# Binding a ComF family protein with a helical minibinder

The binder covers a mostly nonpolar surface on a ComF family protein from Chloroflexota. Loops rich in alanine and glycine leave backbone groups accessible, while valine, proline, leucine and tryptophan side chains offer hydrophobic packing. An arginine and a glutamate add charge.

Target sequence: MDLLAELGRGVGVLASRALDLALPATCAGCDREGTTLCAQCRPALDARLHLAPGTPVGLPGDIPALLVQVEWCASFGGVARRALHRLKYTGDRRLAEPLGHAVGRRWARAGAGGEVLVPVPASPDRVRDRGYDQAELIARAAGRVCGLPVCLLLERSRVTTAQFDLDRSARSGNVAGAFRMRTRTEVGVEVGALDGHDGPVRLAGAWVVLVDDVLTTGSTLGACARVLMDHGALAVSAVTVARER

Starting binder, 93 residues: SGKTMKEQLLNLAEELKDGWKEVWRLVATGIEPEKHIDDFMESLEKVEKKVEAIANNDNDDDNYLKKQVLKMIKNMKKWAPRMKEVVKEEQAQ

Here is the predicted structure of the unmutated complex.
Amino acid sequence: MDLLAELGRGVGVLASRALDLALPATCAGCDREGTTLCAQCRPALDARLHLAPGTPVGLPGDIPALLVQVEWCASFGGVARRALHRLKYTGDRRLAEPLGHAVGRRWARAGAGGEVLVPVPASPDRVRDRGYDQAELIARAAGRVCGLPVCLLLERSRVTTAQFDLDRSARSGNVAGAFRMRTRTEVGVEVGALDGHDGPVRLAGAWVVLVDDVLTTGSTLGACARVLMDHGALAVSAVTVARER
Amino acid sequence: SGKTMKEQLLNLAEELKDGWKEVWRLVATGIEPEKHIDDFMESLEKVEKKVEAIANNDNDDDNYLKKQVLKMIKNMKKWAPRMKEVVKEEQAQ
Repeated sequence: MDLLAELGRGVGVLASRALDLALPATCAGCDREGTTLCAQCRPALDARLHLAPGTPVGLPGDIPALLVQVEWCASFGGVARRALHRLKYTGDRRLAEPLGHAVGRRWARAGAGGEVLVPVPASPDRVRDRGYDQAELIARAAGRVCGLPVCLLLERSRVTTAQFDLDRSARSGNVAGAFRMRTRTEVGVEVGALDGHDGPVRLAGAWVVLVDDVLTTGSTLGACARVLMDHGALAVSAVTVARER
Repeated sequence: SGKTMKEQLLNLAEELKDGWKEVWRLVATGIEPEKHIDDFMESLEKVEKKVEAIANNDNDDDNYLKKQVLKMIKNMKKWAPRMKEVVKEEQAQ
């Protein structure tokens, strides 16, 4: 009895994925068939490509003091909002390529320094539900354009008290303990000098560039930057697809 | 003085980052942005000389940190002319 119910649910999931693969792509910007983001809609992702660098944004209460530069491709709205929504919530992972290419172009034109792209990790529950981390996919596409390697250095903490406080902490700027540096074993790639045991990765004065989908208050970027600086980064920058506000 | 090589290097790195943030803020005003970039370039040269004057010691990690601070300066110097180009393009609109 339970086995038949389990098989039925499993078959439904597989059938849904097969139908997704068989359906034609539609543009996130205008809904035309043929591509996930058409040539008429893609330029909206480059709204800021040729503008002067827009960072840092003052103190206090602006972008956290630990960040030395923050860039974004477009305002959060229109094409950018729709594309990000489909990437995050409808499983359309193919949108990571045009989004990440825009990030890579913006960083290549306006960014200063940086040795490695580090995506801001999504919550483990969302990654489990979708099968991918959107910021990782965006970062990998960006790295191909701007010529920087991608390292998954950060993980969002799963402490039980965080379940009820994480939403409020991310909005209120109370993100202490929300992120950790991954261990050498978890990363599998050396980044700077290491201390010889399987502890958190130690950076040896690297200049890290955080990649995320949307900049809002900057509290998440600040929390990530704190962890990186505590583990030996010399400087932390950030680039996102969009900025909301 | 009682400051270690590491402390001196980290203090200079903070000075660089503070100057970097300030030049961005000044450029964002749109008032004489190229002059502010040039002034920052001069301060980079001054800080670079200070970093180079800090003698290596027996600690390999401190010596590597010095190399990384110099690399950060090099990147800032490389980027500044490009920033002037971007500012000129934006003002030409």

Binder helix 1 lies against target V68 and its neighbors. Helix 3 runs from target A204 and G205, past L234 and W207, to the R109 to G113 stretch and the loop around P53.

All structures and shifts in binding here are predictions, with nothing measured. Each mutant is made from, and compared with, the best design so far, called the reference. Changes always refer to binder residues.

## 1. K21->I and E89->Q

With K21->I in helix 1 and E89->Q in helix 3, the mutant scores level with the starting design, which remains the reference. Position 21 trades a hydrogen bond to the target's A65 backbone for packing on V68. Q89 replaces the salt bridge to target R109 with a hydrogen bond, and binder V86 picks up target P53. These exchanges may roughly balance.

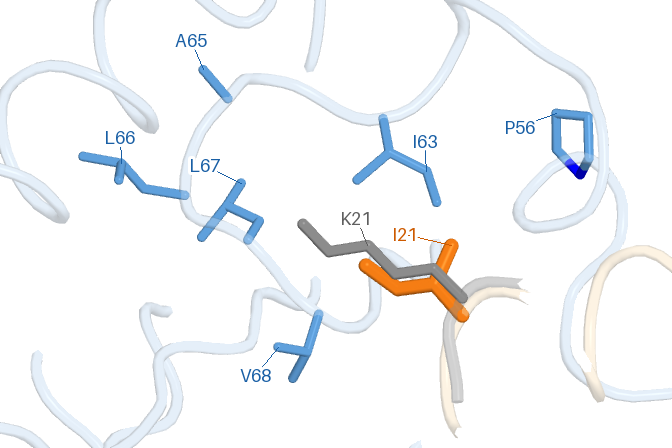
K21->I near target A65 and V68, with the old side chain gray, the new one orange and target residues blue. These views use one predicted model apiece and draw its polar contacts as dashes; only those that persist from model to model count as bonds in the text.

## 2. A13->I and K17->T

The helix 1 pair A13->I and K17->T scores far below the reference. I13 rests on target L234, which alanine only grazes. T17, however, gives up lysine's packing on target V68 and A235 and its hydrogen bond to the L234 backbone. Binder V69 and W79 also lose target L234 and G111, respectively. Two beta-branched residues one turn apart may strain the helix or shift its seating, but neither can be blamed alone.

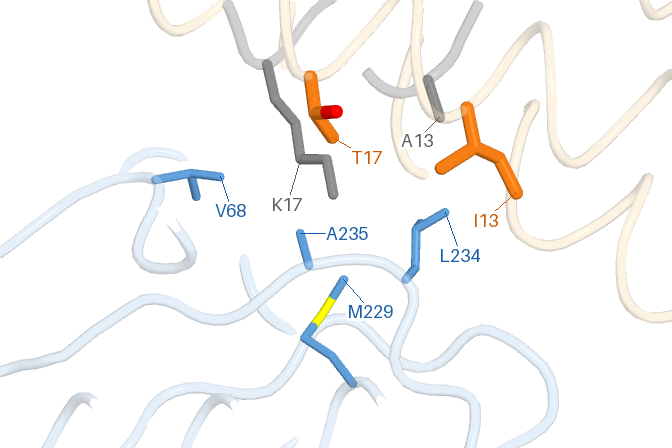
A13->I and K17->T beside target V68, L234 and A235.

## 3. L65->V and R82->E

Combining L65->V and R82->E in helix 3 gives a mutant that scores below the reference. L65 brushes target L234, whereas the shorter valine makes no lasting contact. E82 removes a positive charge near target R109 but forms no salt bridge in return. These sparse contacts do not clearly explain the drop.

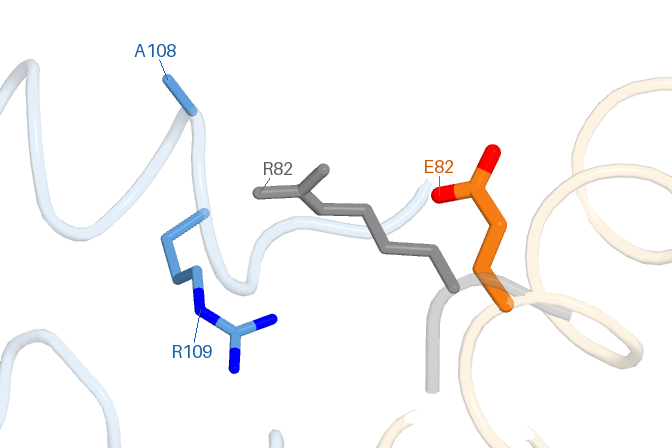
R82->E near target A108 and R109.

## 4. Q68->F and K71->M

Q68->F with K71->M, both in helix 3, scores far below the reference. Q68 normally lies against target G205 and hydrogen bonds to its backbone, while K71 forms a salt bridge with target E115. Neither new side chain can supply those polar interactions, which may explain the loss. The mutant cannot be placed reliably on the target, so its own contacts are unknown.

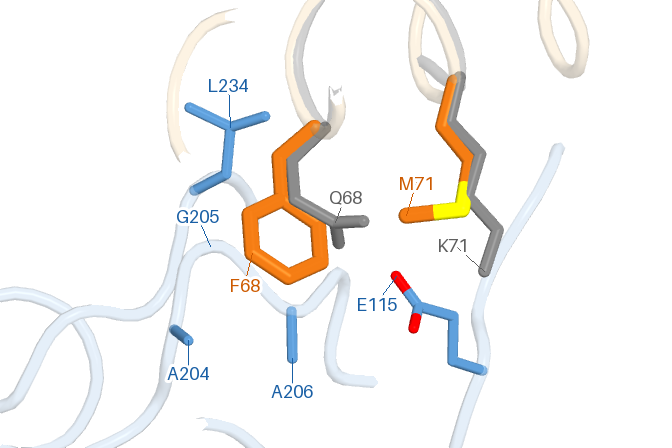
Q68->F and K71->M laid onto the reference pose, near target E115 and G205.

## 5. Y64->I

Y64->I, early in helix 3, scores about the same as the reference and is not kept. Tyrosine leans on target A204, while isoleucine hardly reaches it. That contact probably contributes little.

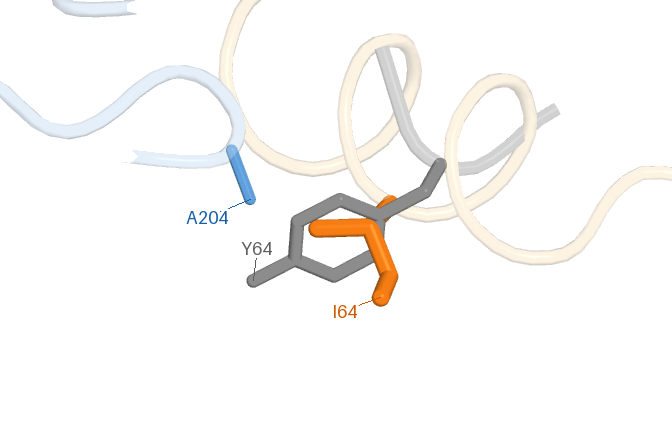
Y64->I beside target A204.

## 6. K17->R

The helix 1 change K17->R scores on a par with the reference, so lysine stays. Arginine retains the packing on target V68 and the hydrogen bond to the L234 backbone, and touches M229 in place of A235. Both side chains have a long carbon stem ending in hydrogen bond donors, which likely lets them do the same job.

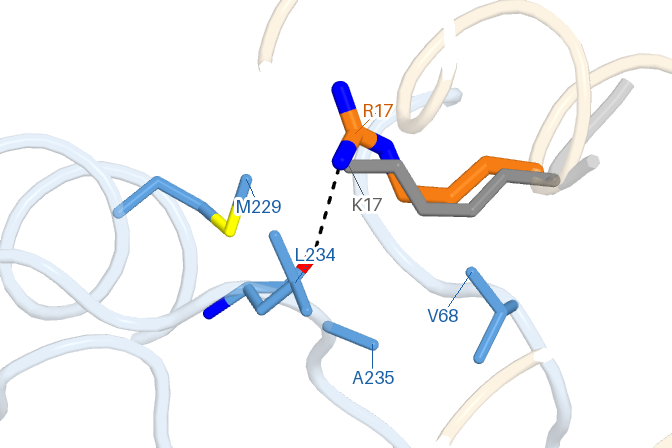
K17->R among target V68, M229, L234 and A235.

## 7. V69->N

On its own, V69->N in helix 3 scores below the reference. Valine sits against target L234, and asparagine makes only glancing contact. A polar amide is probably a poor partner for that leucine, since it is costly to take out of water without a hydrogen bond in return.

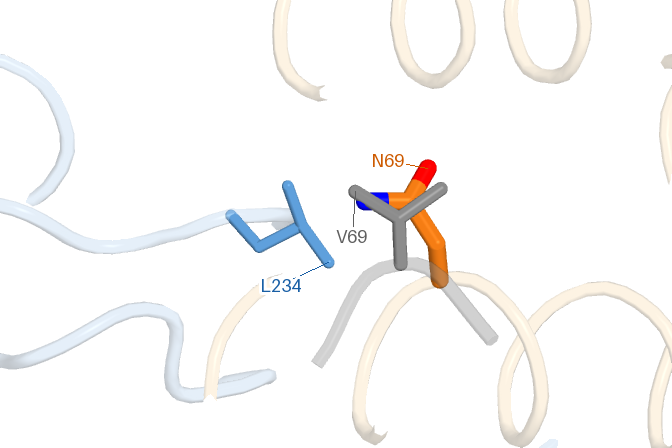
V69->N beside target L234.

## 8. W79->F

W79->F in helix 3 scores above the reference and is carried forward. Phenylalanine keeps the packing on target P53, A110, G111 and A112, although it cannot make tryptophan's hydrogen bonds to the A110 and G111 backbone. Elsewhere, binder D61 gains a salt bridge to target R202, and binder Y64 loses target A204. The smaller ring may settle more easily against these loops, and the lost hydrogen bonds appear dispensable.

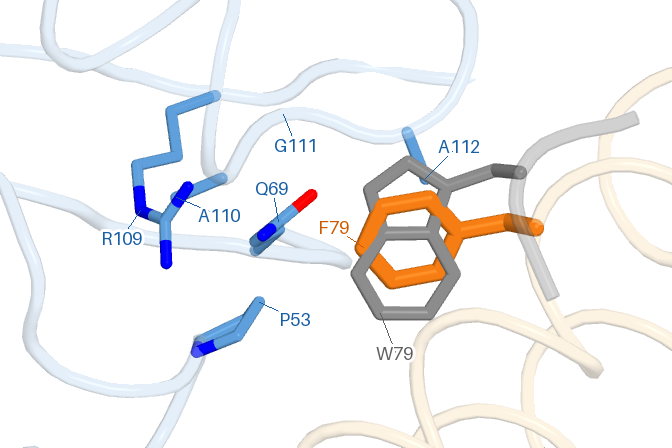
W79->F against target P53, A110, G111 and A112.

## 9. W20->L and N75->S

Together, W20->L in helix 1 and N75->S in helix 3 score above the reference, and both join F79. Leucine loses tryptophan's hydrogen bond to the target's V68 backbone, but still contacts V68 and A112 and adds W207. N75 rests on target G113, whereas serine only skims that area.

Binder W24 gains target Q69, Y64 regains target A204, and E89 hydrogen bonds to target H50. The binder's D61 salt bridge goes, as does K71's packing on target E115. Smaller side chains may let the helices seat better, though the credit cannot be divided between them.

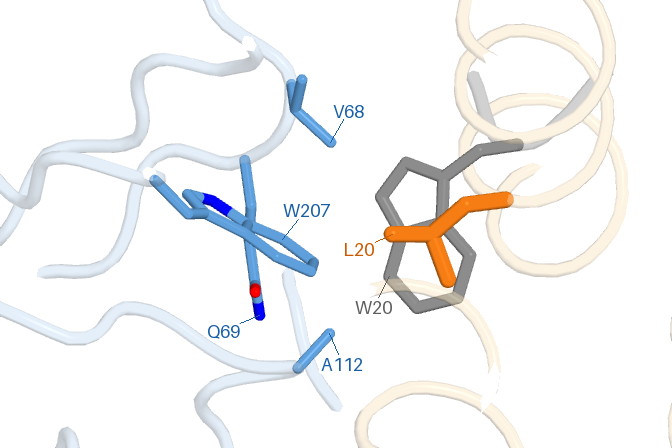
W20->L among target V68, A112 and W207.

## 10. W24->Q and V86->M

A mutant carrying W24->Q in helix 1 and V86->M in helix 3 scores above the reference and replaces it. W24 covers target P53, Q69 and A112. Glutamine keeps Q69 and hydrogen bonds to the V68 backbone, the former partner of binder W20. At position 86, methionine keeps target A52 and R109, leaves L51, and adds P53 and A110.

Binder M83 also reaches target P53, and binder R82 bonds to the R109 backbone, while E89 loses target H50. The two changes may be complementary, with glutamine satisfying a backbone group as helix 3 covers more of the proline.

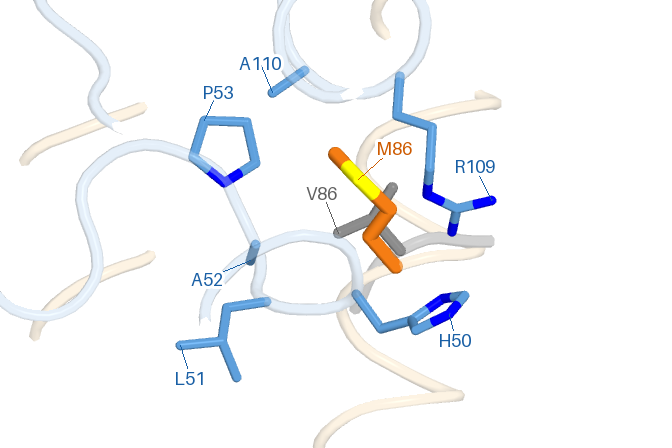
V86->M near target A52, P53, R109 and A110.

## 11. K17->S and E90->M

K17->S in helix 1 plus E90->M in helix 3 scores even with the reference, and neither is kept. Serine loses the hydrogen bond to the target's L234 backbone and scarcely reaches V68 and A235. M90 gives up a hydrogen bond to the target's A52 backbone but extends its packing from L51 to A52 and T55. Either a gain offsets a loss, or lysine's contacts are not essential here.

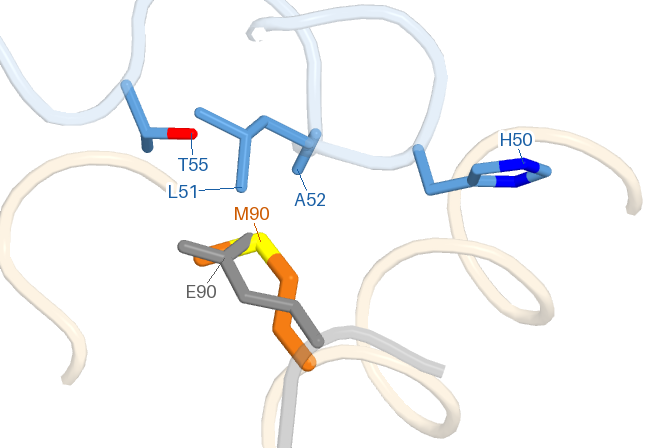
E90->M beside target L51, A52 and T55.

## 12. M86->F and E89->K

Late in helix 3, M86->F and E89->K score much like the reference, which stands. Phenylalanine adds target H50 and L51 to methionine's contacts, while K89 turns the salt bridge with target R109 into a meeting of like charges. Binder R82 gains a bond to the target's A108 backbone, but binder R82, M83 and E90 each lose packing. The ring's wider coverage may be offset by these losses.

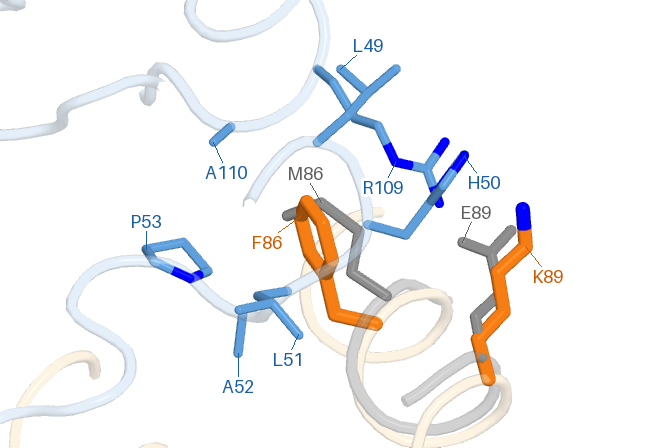
M86->F and E89->K near target H50, L51, P53 and R109.

## 13. A13->W and K21->I

With A13->W and K21->I in helix 1, the mutant scores roughly level and is set aside. W13 keeps alanine's contact with target L234, bonds to its backbone and reaches W207. I21 loses the bond to the target's A65 backbone and lies against I63 and V68. Binder L65, K71 and M72 gain packing while Q68 loses some. More contact does not necessarily mean stronger predicted binding.

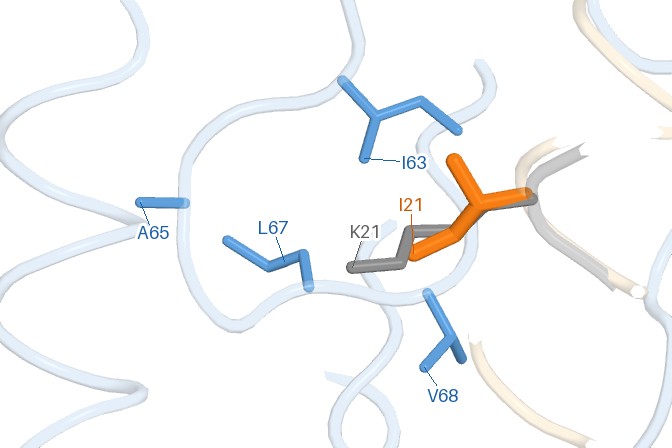
K21->I near target I63, A65 and V68.

## 14. L20->M and K21->R

The helix 1 changes L20->M and K21->R score alongside the reference and are not adopted. Methionine keeps target V68 and A112 but exchanges W207 for Q69, and arginine repeats lysine's contacts with target A65 and V68. Binder V69 and E90 gain packing, while R82 loses its bond to the target's R109 backbone. Similar side chain chemistry probably accounts for the similar result.

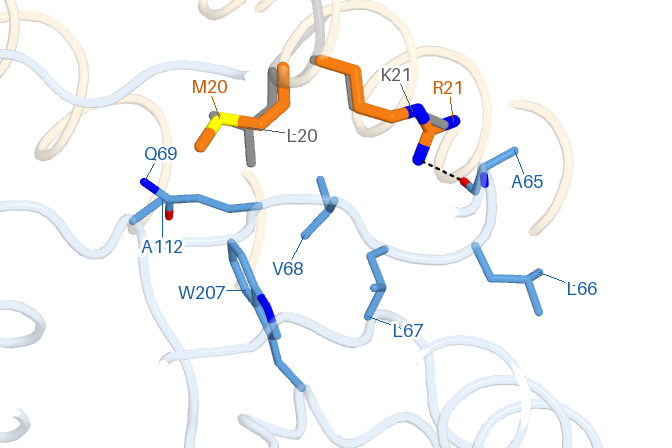
L20->M and K21->R among target A65, V68, Q69, A112 and W207.

## 15. E89->S

E89->S scores about equal to the reference, so glutamate stays. Serine, near the end of helix 3, loses the salt bridge to target R109 and finds no stable partner, while binder E90 gains packing on target A52. The bridge seems to add little, as is common for charge pairs that compete with water.

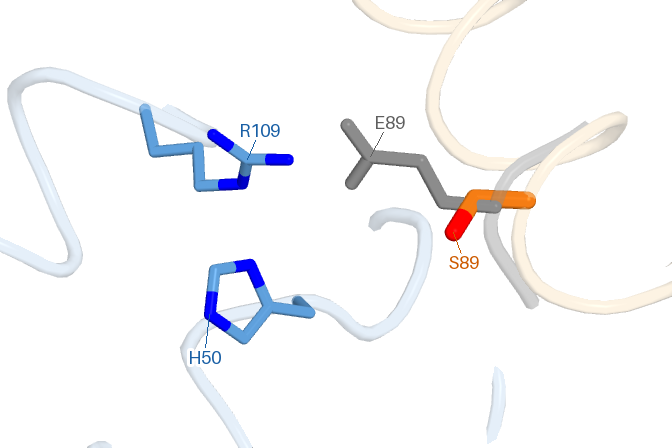
E89->S near target H50 and R109.

## 16. Q24->L

After Q24->L in helix 1, the design scores essentially the same, and the reference holds. Leucine keeps target Q69 and trades the V68 backbone hydrogen bond for packing on P53 and G54. This position apparently accepts either polar or nonpolar contact from a medium-sized side chain.

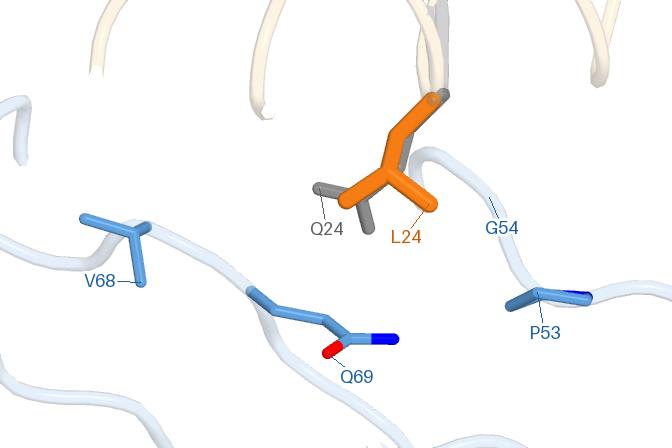
Q24->L among target P53, G54, V68 and Q69.

## 17. K21->R and R82->N

Pairing K21->R in helix 1 with R82->N in helix 3 scores level with the reference, and neither is retained. R21 adds a hydrogen bond to the target's L67 backbone. N82 loses arginine's bonds to the target's R109 and G111 backbone and only grazes R109. Binder M86 gains target L51, and E89 bonds to target H50. R82's contacts may be minor, or compensated by these gains.

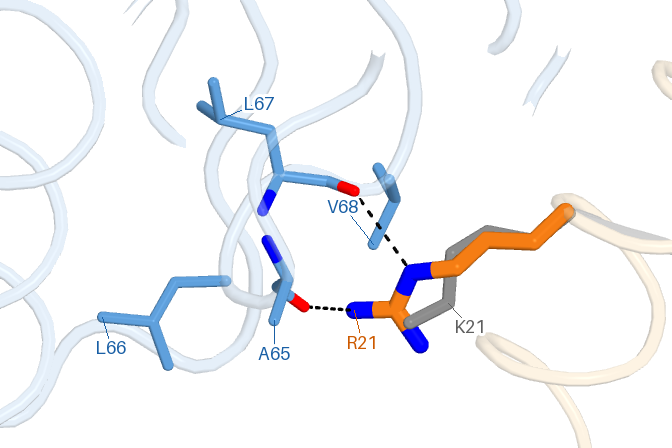
K21->R beside target A65, L67 and V68.

## The best design and what the target wants

Mutant 10 is the best overall and scores far above the start. It carries W20->L, W24->Q, N75->S, W79->F and V86->M, and its interface is predicted with confidence.

Final sequence: SGKTMKEQLLNLAEELKDGLKEVQRLVATGIEPEKHIDDFMESLEKVEKKVEAIANNDNDDDNYLKKQVLKMIKSMKKFAPRMKEMVKEEQAQ

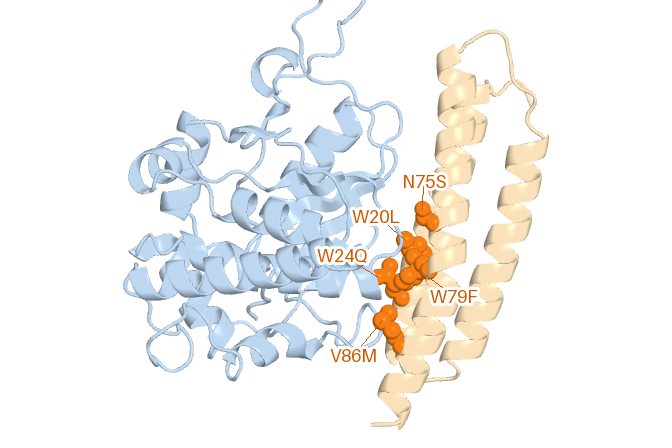
The final complex, with the target pale blue, the binder pale orange and side chains that differ from the start as orange spheres.

The predictions favor a hydrophobic center with moderate bulk. At binder position 79, phenylalanine is preferred to tryptophan against target P53, G111 and A112. Leucine or methionine suits position 20, against target V68, and glutamine or leucine suits 24. Methionine at 86 spans target P53 and R109, with phenylalanine also tolerated. The gains involving 20, 24, 86 and the small serine at 75 come from paired changes, so individual credit is uncertain. Binder M72 and M76 cover target W207 but are untested.

Around that center, the predictions favor nonpolar valine over asparagine at binder position 69, and keeping the polar pair Q68 and K71 opposite target G205 and E115. Binder positions 21, 64 and 89 look tolerant, and 17 accepts lysine or arginine, or serine alongside M90. The combinations to avoid are I13 with T17, V65 with E82, and F68 with M71. Overall, the modelled interface seems to reward well-fitted side chains more than extra bulk or additional hydrogen bonds.